Student: How does a binder cover exposed hydrophobic side chains when acidic and basic ones lie all around them? That is the problem at this mostly helical site on archaeal 30S ribosomal protein S9.

The target sequence is: MTNKKTINTSGKRKQAIARASLKAGKGTVTINNISIDVYSPEMAKLRIQEPLILAGARAKGVNVRIKVRGGGVTGQADAVRLALAKALAEHDNTLKQVFLDYDRQLLVADVRRKESSKPNSHGQARAKRQKSYR

The starting design, an 80-residue minibinder, is: GPSPEEEERQFRAAIEYARWLLRNAGRLEDPDLADYVRRFARYFLEHGVAGELSPDDVRFLVRSLARFAKYAARALRAQQ

In silico complex, binder last:
């Protein structure tokens, strides 16, 4: 089943917001009109390329244009990485499990270490009861 | 978070994963994967080991090296 429509996704990391537009194509990826092949700095490029490498041939049949604004360099790279992975998984559902098995943060916005305390739905919990904190 | 001792063990393991990836990248039939793992491993060995990266970047590289070593090993087995 070939989908010719444009898929639009977004990703947010800290103050950075990325929006990806994916459609059938020949494997081009741009971030703010800069090709991924020459994107800098190298650490940002490595973070963004990860979902493309995991997708392999499945990424070669699409073009993705990504716009990102706000935040710093690392936050933008992570926002782009999230938007890109979500777009790829929406385009090819077999990639959803690949990404989840590899790194759940590819598809789920990371709300940070600040959420370290946990699963806050401890509502059934109980006032003081906790899971496994001993 | 992981203890300092656990982080040190993970860091040392990442060095070995990076070395393994560099030794084996030429065996990968997928040229994009081979190029990526070489760049990833070289970047970590050059900048991460030298202490030039933020803690967040080091953690990303360390986790990804372990994952990509496993991924590359699977790819090599599938090519045989």
């Amino acid at each position: 089943m070939t989908n010719k429509k444009t898929i639009n996704t977004s990703g947010k990391r800290k103050q950075a917001i990325a929006r990806a537009s994916l459609k059938a194509g020949k494997g081009t990826v741009t971030i703010n009109n800069i090709s991924i092949d020459v994107y800098s700095p190298e650490m940002a490029k490595l973070r963004i390329q990860e979902p493309l490498i995991l997708a392999g041939a499945r990424a070669k049949g699409v073009n993705v244009r990504i716009k990102v604004r706000g935040g710093g360099v690392t936050g933008q790279a992570d926002a782009v990485r999230l938007a890109l992975a979500k777009a790829l998984a929406e385009h090819d559902n077999t990639l959803k499990q690949v990404f989840l098995d590899y790194d759940r943060q590819l598809l789920v916005a990371d709300v940070r270490r600040k959420e370290s305390s946990k699963p806050n739905s401890h509502g059934q919990a109980r006032a003081k009861r906790q899971k496994s904190y001993r | 978070g992981p203890s300092p001792e656990e982080e040190e063990r993970q860091f040392r393991a990442a060095i070995e994963y990076a070395r393994w990836l560099l030794r084996n990248a030429g065996r990968l039939e997928d040229p994009d994967l081979a190029d990526y793992v070489r760049r990833f491993a070289r970047y970590f060995l050059e900048h991460g080991v030298a202490g030039e990266l933020s803690p967040d970047d080091v953690r990303f590289l360390v986790r990804s090296l372990a994952r990509f070593a496993k991924y590359a090993a699977r790819a090599l087995r599938a090519q045989q």

Tutor: The binder lays its second and third helices across the target's Met43, Leu46, Ile53 and Leu54, and offers charged partners to the target's Glu42, Arg47, Lys60 and Asp103. All structures and shifts in binding here are computed, with no measurement to confirm them. Each mutant is compared with the reference, the best design so far.

Student: Does glutamate in place of the binder's Asp32 favour or disfavour binding?

Tutor: It is predicted to do neither. The pose shifts, but the longer acid on helix 2 keeps the salt bridge to target Lys60.

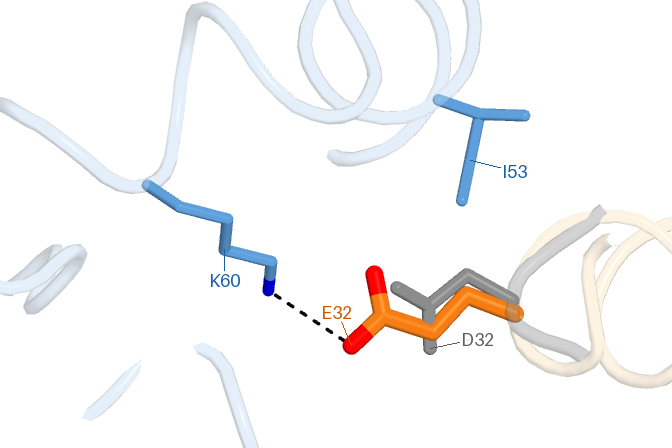
Glutamate in place of Asp32, with the old side chain gray and overlaid on the new pose, the new one orange, and target Ile53 and Lys60 blue. Only one of the repeated predictions is pictured each time, with dashes for its possible hydrogen bonds; only those that persist from model to model count as bonds in the text.

Student: Does binding rise with tryptophan in place of the binder's Asp56?

Tutor: No, predicted binding stays flat. This helix 3 aspartate only grazes target Arg47. In a shifted pose, tryptophan rests against target Thr74 and Ser117, with no net advantage.

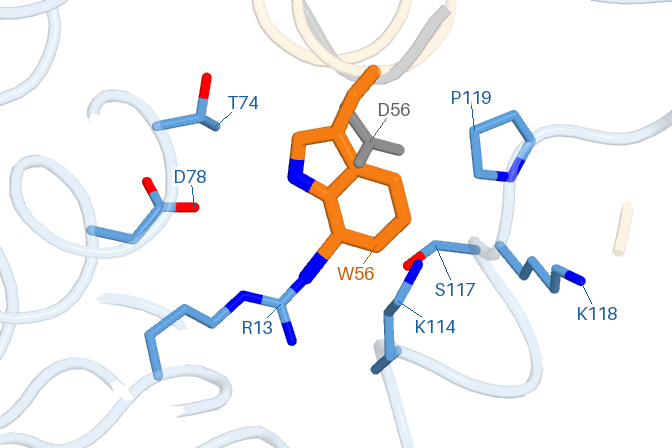
Tryptophan in place of Asp56, with target residues including Thr74 and Ser117.

Student: What is the verdict on phenylalanine in place of the binder's Asp32?

Tutor: Neutral, as modelled. The ring lies against target Lys60 and the salt bridge disappears. Either packing compensates, or that charge pair contributes little.

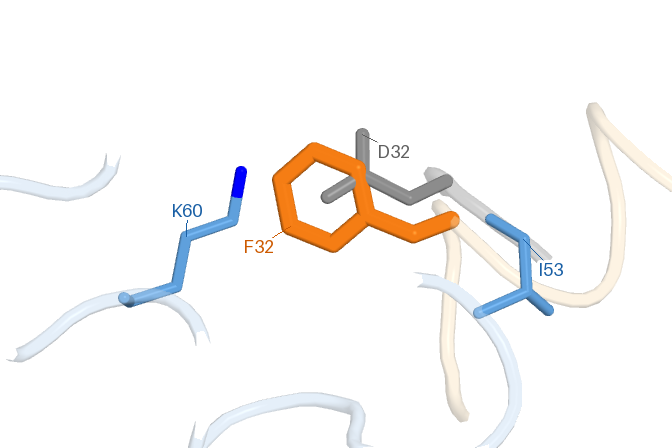
Phenylalanine in place of Asp32, with target Ile53 and Lys60.

Student: How does methionine in place of the binder's Arg39 affect binding?

Tutor: It is predicted to disfavour binding. From helix 2, arginine pairs with target Glu42, covers Leu46 and hydrogen-bonds to Gln49, despite the target's positive Lys45 nearby. Methionine finds no lasting contact. Losing the charge, the contacts or both could explain the drop, and the starting design remains the reference.

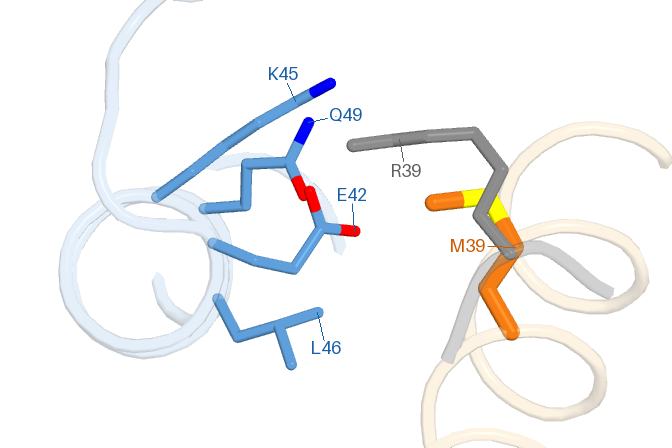
Methionine in place of Arg39, with target Glu42, Lys45, Leu46 and Gln49.

Student: Does binding rise with methionine in place of the binder's Phe68?

Tutor: Yes, it rises in the prediction, and this mutant becomes the reference. Phenylalanine on helix 3 presses against target Glu50, Ile53 and Tyr102, whereas methionine just brushes Glu50 and Tyr102. Lighter contact does not itself explain a gain. Perhaps a flexible chain fits beside the charged Glu50 more easily than a rigid ring.

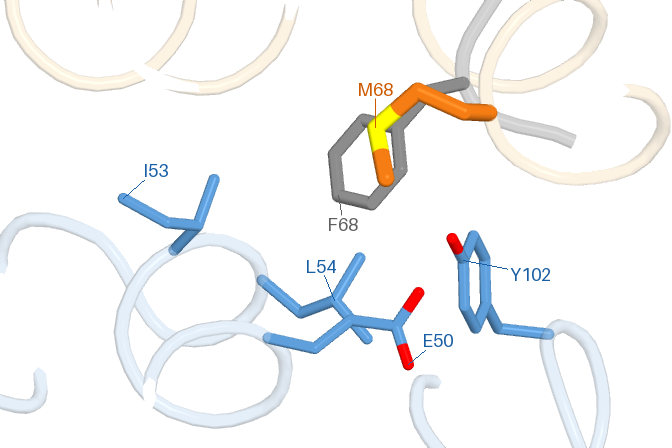
Methionine in place of Phe68, with target Glu50, Ile53, Leu54 and Tyr102.

Student: And the verdict on threonine in place of the binder's Arg63?

Tutor: Neutral, by prediction. Neither side chain at this helix 3 position holds a steady contact with the target in this comparison.

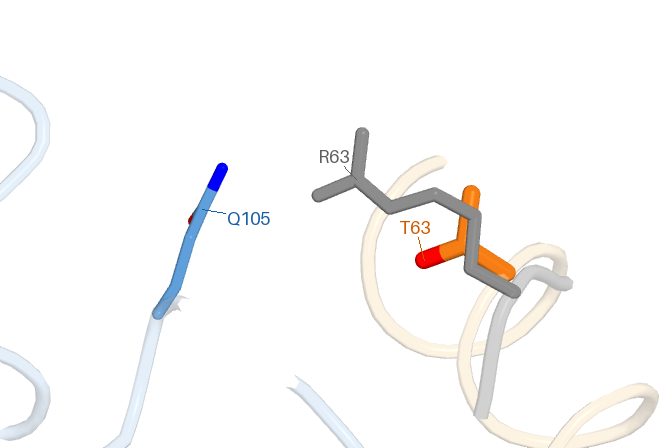
Threonine in place of Arg63, with target Gln105.

Student: Is methionine in place of the binder's Tyr43 favourable or unfavourable?

Tutor: It is computed to favour binding, and joins Met68 in the new reference. Both side chains reach from helix 2 to target Glu42, Leu46 and the target's own Met43, so methionine may simply mould to that patch better. Elsewhere, binder Asp56 gains a backbone hydrogen bond to target Arg47, and binder Arg63 gains a salt bridge to target Asp103 and a hydrogen bond to Gln105. Binder Arg67 loses its bridge to that aspartate. The benefit therefore need not be entirely local.

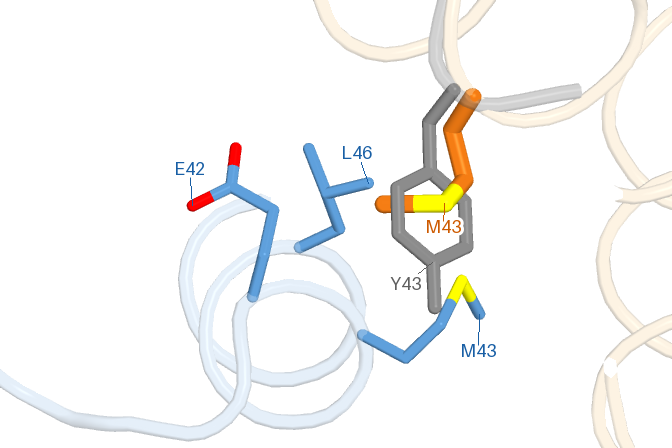
Methionine in place of Tyr43, with target Glu42, Met43 and Leu46.

Student: Does binding increase with leucine in place of the binder's Asp57?

Tutor: No, it is predicted to fall. Leucine on helix 3 preserves the packing against target Met43 but cannot replace the salt bridge to Arg47, which suggests that the acid matters here. The polar contacts just gained by binder Asp56 and Arg63 also vanish, while binder Arg67 pairs with target Asp103 again. Asp57 stays.

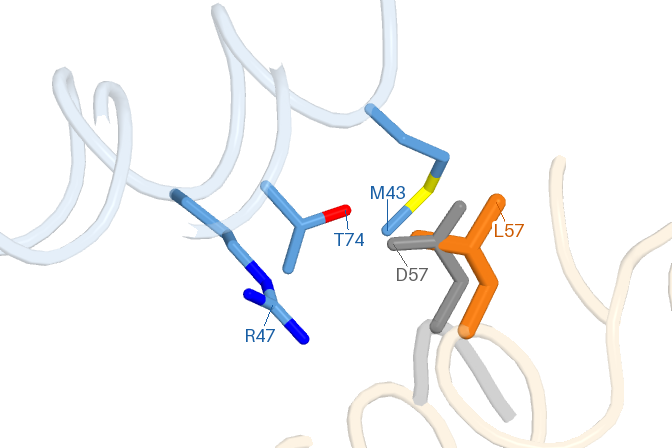
Leucine in place of Asp57, with target Met43, Arg47 and Thr74.

Student: How would you judge tryptophan in place of the binder's Phe60?

Tutor: Neutral in the model. Either ring on helix 3 lies against target Met43 and Arg47, so the extra bulk finds no new partner. Binder Arg63 lets go of target Asp103 and Gln105, and binder Arg67 takes over the salt bridge.

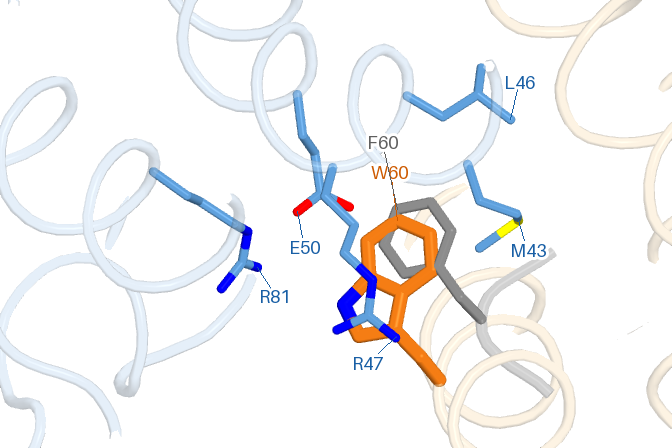
Tryptophan in place of Phe60, with target residues including Met43 and Arg47.

Student: Does methionine in place of the binder's Tyr71 help or hinder binding?

Tutor: Neither, according to the prediction. Methionine on helix 3 still meets target Leu54 and Tyr102, though tyrosine's hydrogen bond to the Leu54 backbone is gone. Binder Arg63 and Met68 lose some packing, while binder Arg67 regains its bridge to target Asp103.

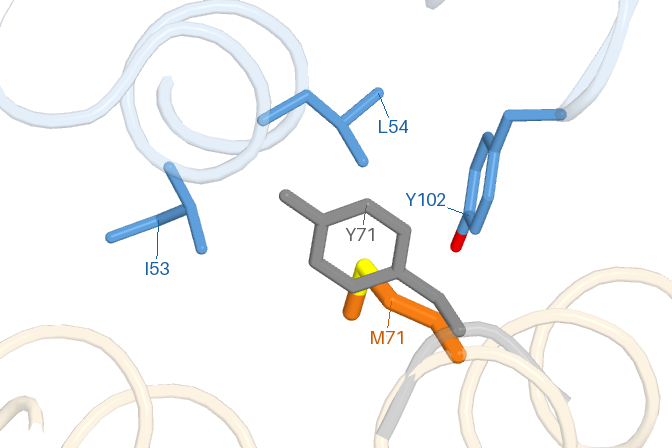
Methionine in place of Tyr71, with target Ile53, Leu54 and Tyr102.

Student: Does binding go up with glutamine in place of the binder's Asp32?

Tutor: No, it is expected to stay level. The pose moves, and a hydrogen bond to target Lys60 replaces the salt bridge. A neutral amide seems to serve as well as the acid.

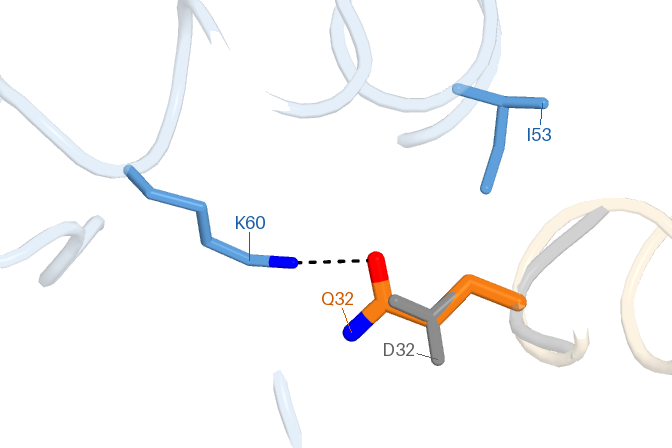
Glutamine in place of Asp32, with target Ile53 and Lys60.

Student: Your verdict on serine in place of the binder's Asp32?

Tutor: Neutral, as computed. In a shifted pose, the short serine gives up target Lys60 and only skims Ile53, suggesting that the lysine needs no partner from this position.

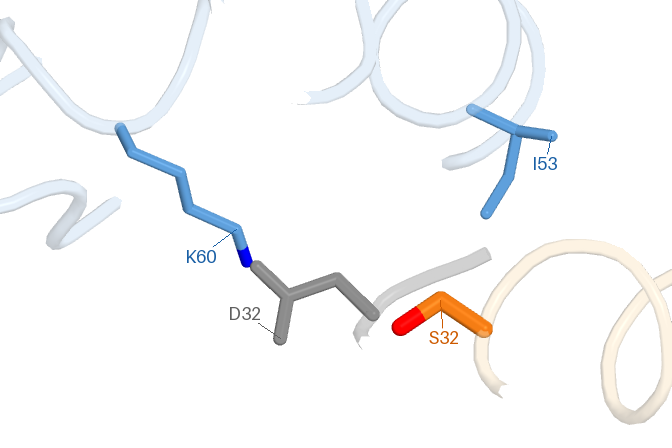
Serine in place of Asp32, with target Ile53 and Lys60.

Student: Does histidine in place of the binder's Arg67 favour or disfavour binding?

Tutor: It does neither in the model. Like arginine, histidine on helix 3 hydrogen-bonds to the backbone of target Tyr102 and sits against Tyr102 and Asp103. Binder Phe60 picks up target Arg81 and binder Ser64 hydrogen-bonds to target Glu50, while binder Tyr71 loses its bond to target Leu54.

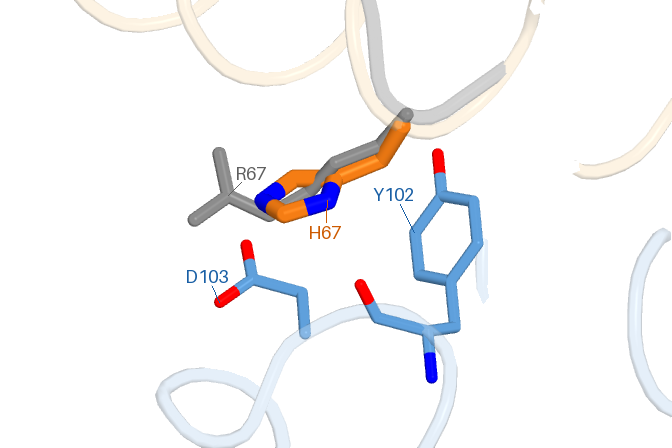
Histidine in place of Arg67, with target Tyr102 and Asp103.

Student: Does binding rise with tryptophan in place of the binder's Phe40?

Tutor: No, predicted binding falls. Phenylalanine on helix 2 hardly reaches target Leu46 in the reference. Tryptophan makes fuller contact, but the pose shifts, binder Arg63 loses target Asp103 and Gln105, and binder Arg67 bridges to Asp103 instead. That same exchange is tolerated with tryptophan at position 60, so the likelier cause is a large ring disturbing how the helices sit.

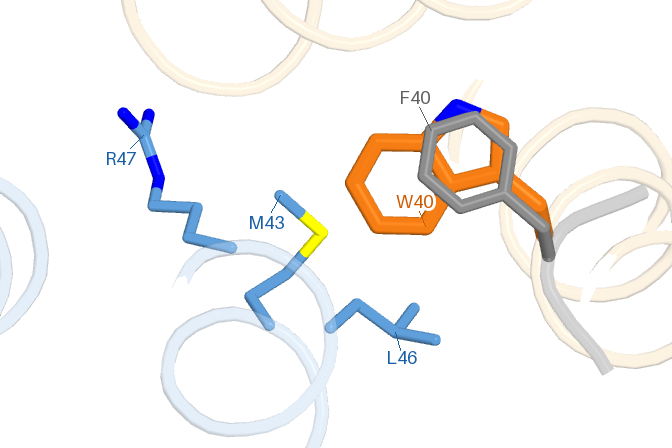
Tryptophan in place of Phe40, with target Met43, Leu46 and Arg47.

Student: What is the verdict on alanine in place of the binder's Arg63?

Tutor: Predicted to be neutral. In this reference, arginine engages target Asp103 and Gln105, and alanine reaches neither. However, the change removes a positive charge near target Arg81, and binder Arg67 takes up the bridge to Asp103, which may offset the loss.

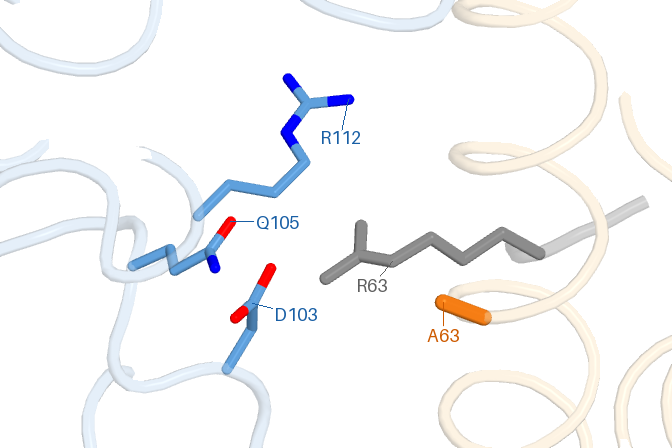
Alanine in place of Arg63, with target Asp103, Gln105 and Arg112.

Student: Does lysine in place of the binder's Arg39 work for or against binding?

Tutor: Neither, as modelled. Lysine loses arginine's contacts with target Glu42, Leu46 and Gln49 and remains near the like-charged Lys45. Methionine loses those contacts too and fares worse, so contacts alone do not explain the difference. A positive charge in the neighbourhood of Glu42 may be what counts.

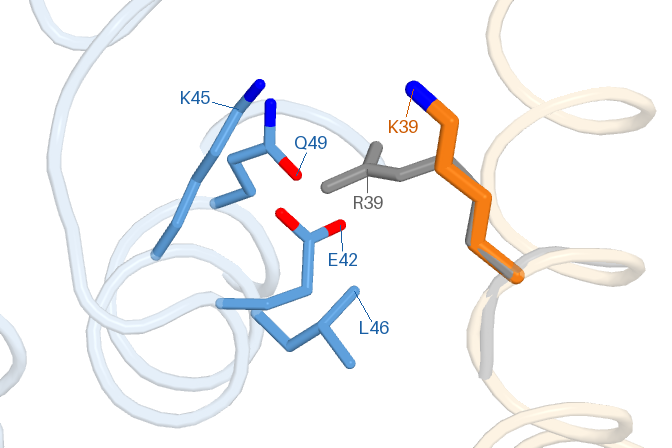
Lysine in place of Arg39, with target Glu42, Lys45, Leu46 and Gln49.

Student: Is binding stronger with threonine in place of the binder's Asp32?

Tutor: No, computed binding stays flat. Threonine drops the bridge to target Lys60 and lightly touches Ile53. As the pose shifts, binder Leu33 leaves target Ile53, binder Tyr71 loses its hydrogen bond to target Leu54, and binder Phe60 meets target Arg81.

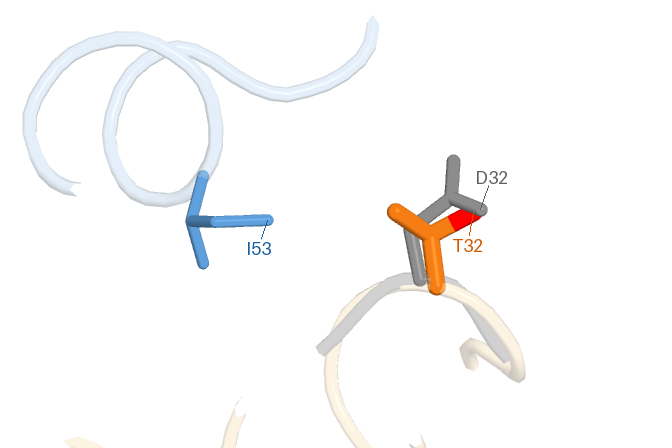
Threonine in place of Asp32, with target Ile53.

Student: How do you judge valine in place of the binder's Tyr71?

Tutor: Neutral, by prediction. The smaller valine keeps target Tyr102 but loses Leu54, and binder Arg63 no longer lies against target Gln105. In possible compensation, binder Phe60 and Ser64 engage target Glu50, and binder Arg67 pairs with target Asp103.

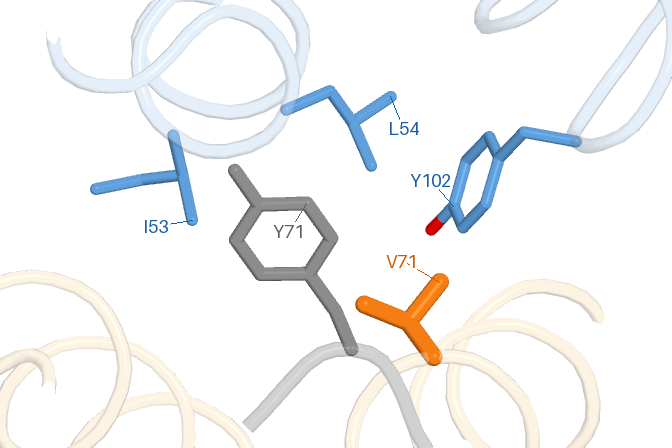
Valine in place of Tyr71, with target Ile53, Leu54 and Tyr102.

Student: Which design ranks best overall?

Tutor: The one with methionine in place of both Tyr43 and Phe68. It is predicted to bind far better than the start, and its interface is modelled with confidence.

Its sequence is: GPSPEEEERQFRAAIEYARWLLRNAGRLEDPDLADYVRRFARMFLEHGVAGELSPDDVRFLVRSLARMAKYAARALRAQQ

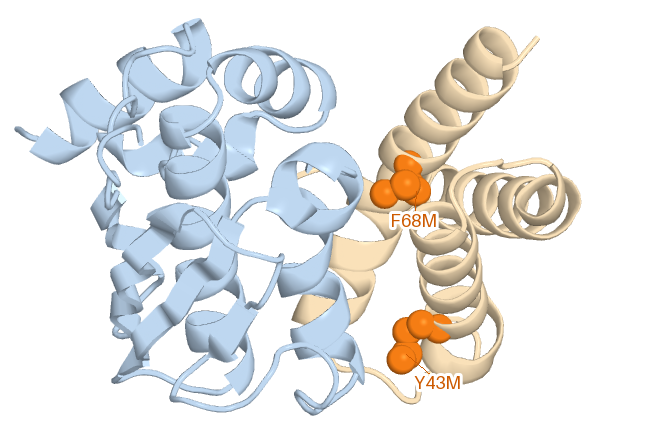
The whole final complex, with the target pale blue, the binder pale orange, and binder Met43 and Met68 as orange spheres.

Student: So what does this target want from a binder?

Tutor: The predictions favour flexible methionines over the original aromatic rings at binder position 43, against target Met43 and Leu46, and at position 68, beside target Tyr102. They also favour an acid at position 57, facing target Arg47, and arginine or lysine at position 39. Binder Leu33, Tyr36, Leu53 and Leu61 supply further packing, with Tyr36 also hydrogen-bonding to the backbone of target Leu46, though no mutant tests them.

Binder position 32 accepts varied chemistry, and the changes tried at 56, 60, 63, 67 and 71 make little predicted difference. The things to avoid are hydrophobic replacements for the charges at 39 and 57, and the bulk of tryptophan at 40. In these models, fit and well-placed charge appear to matter more than added contact.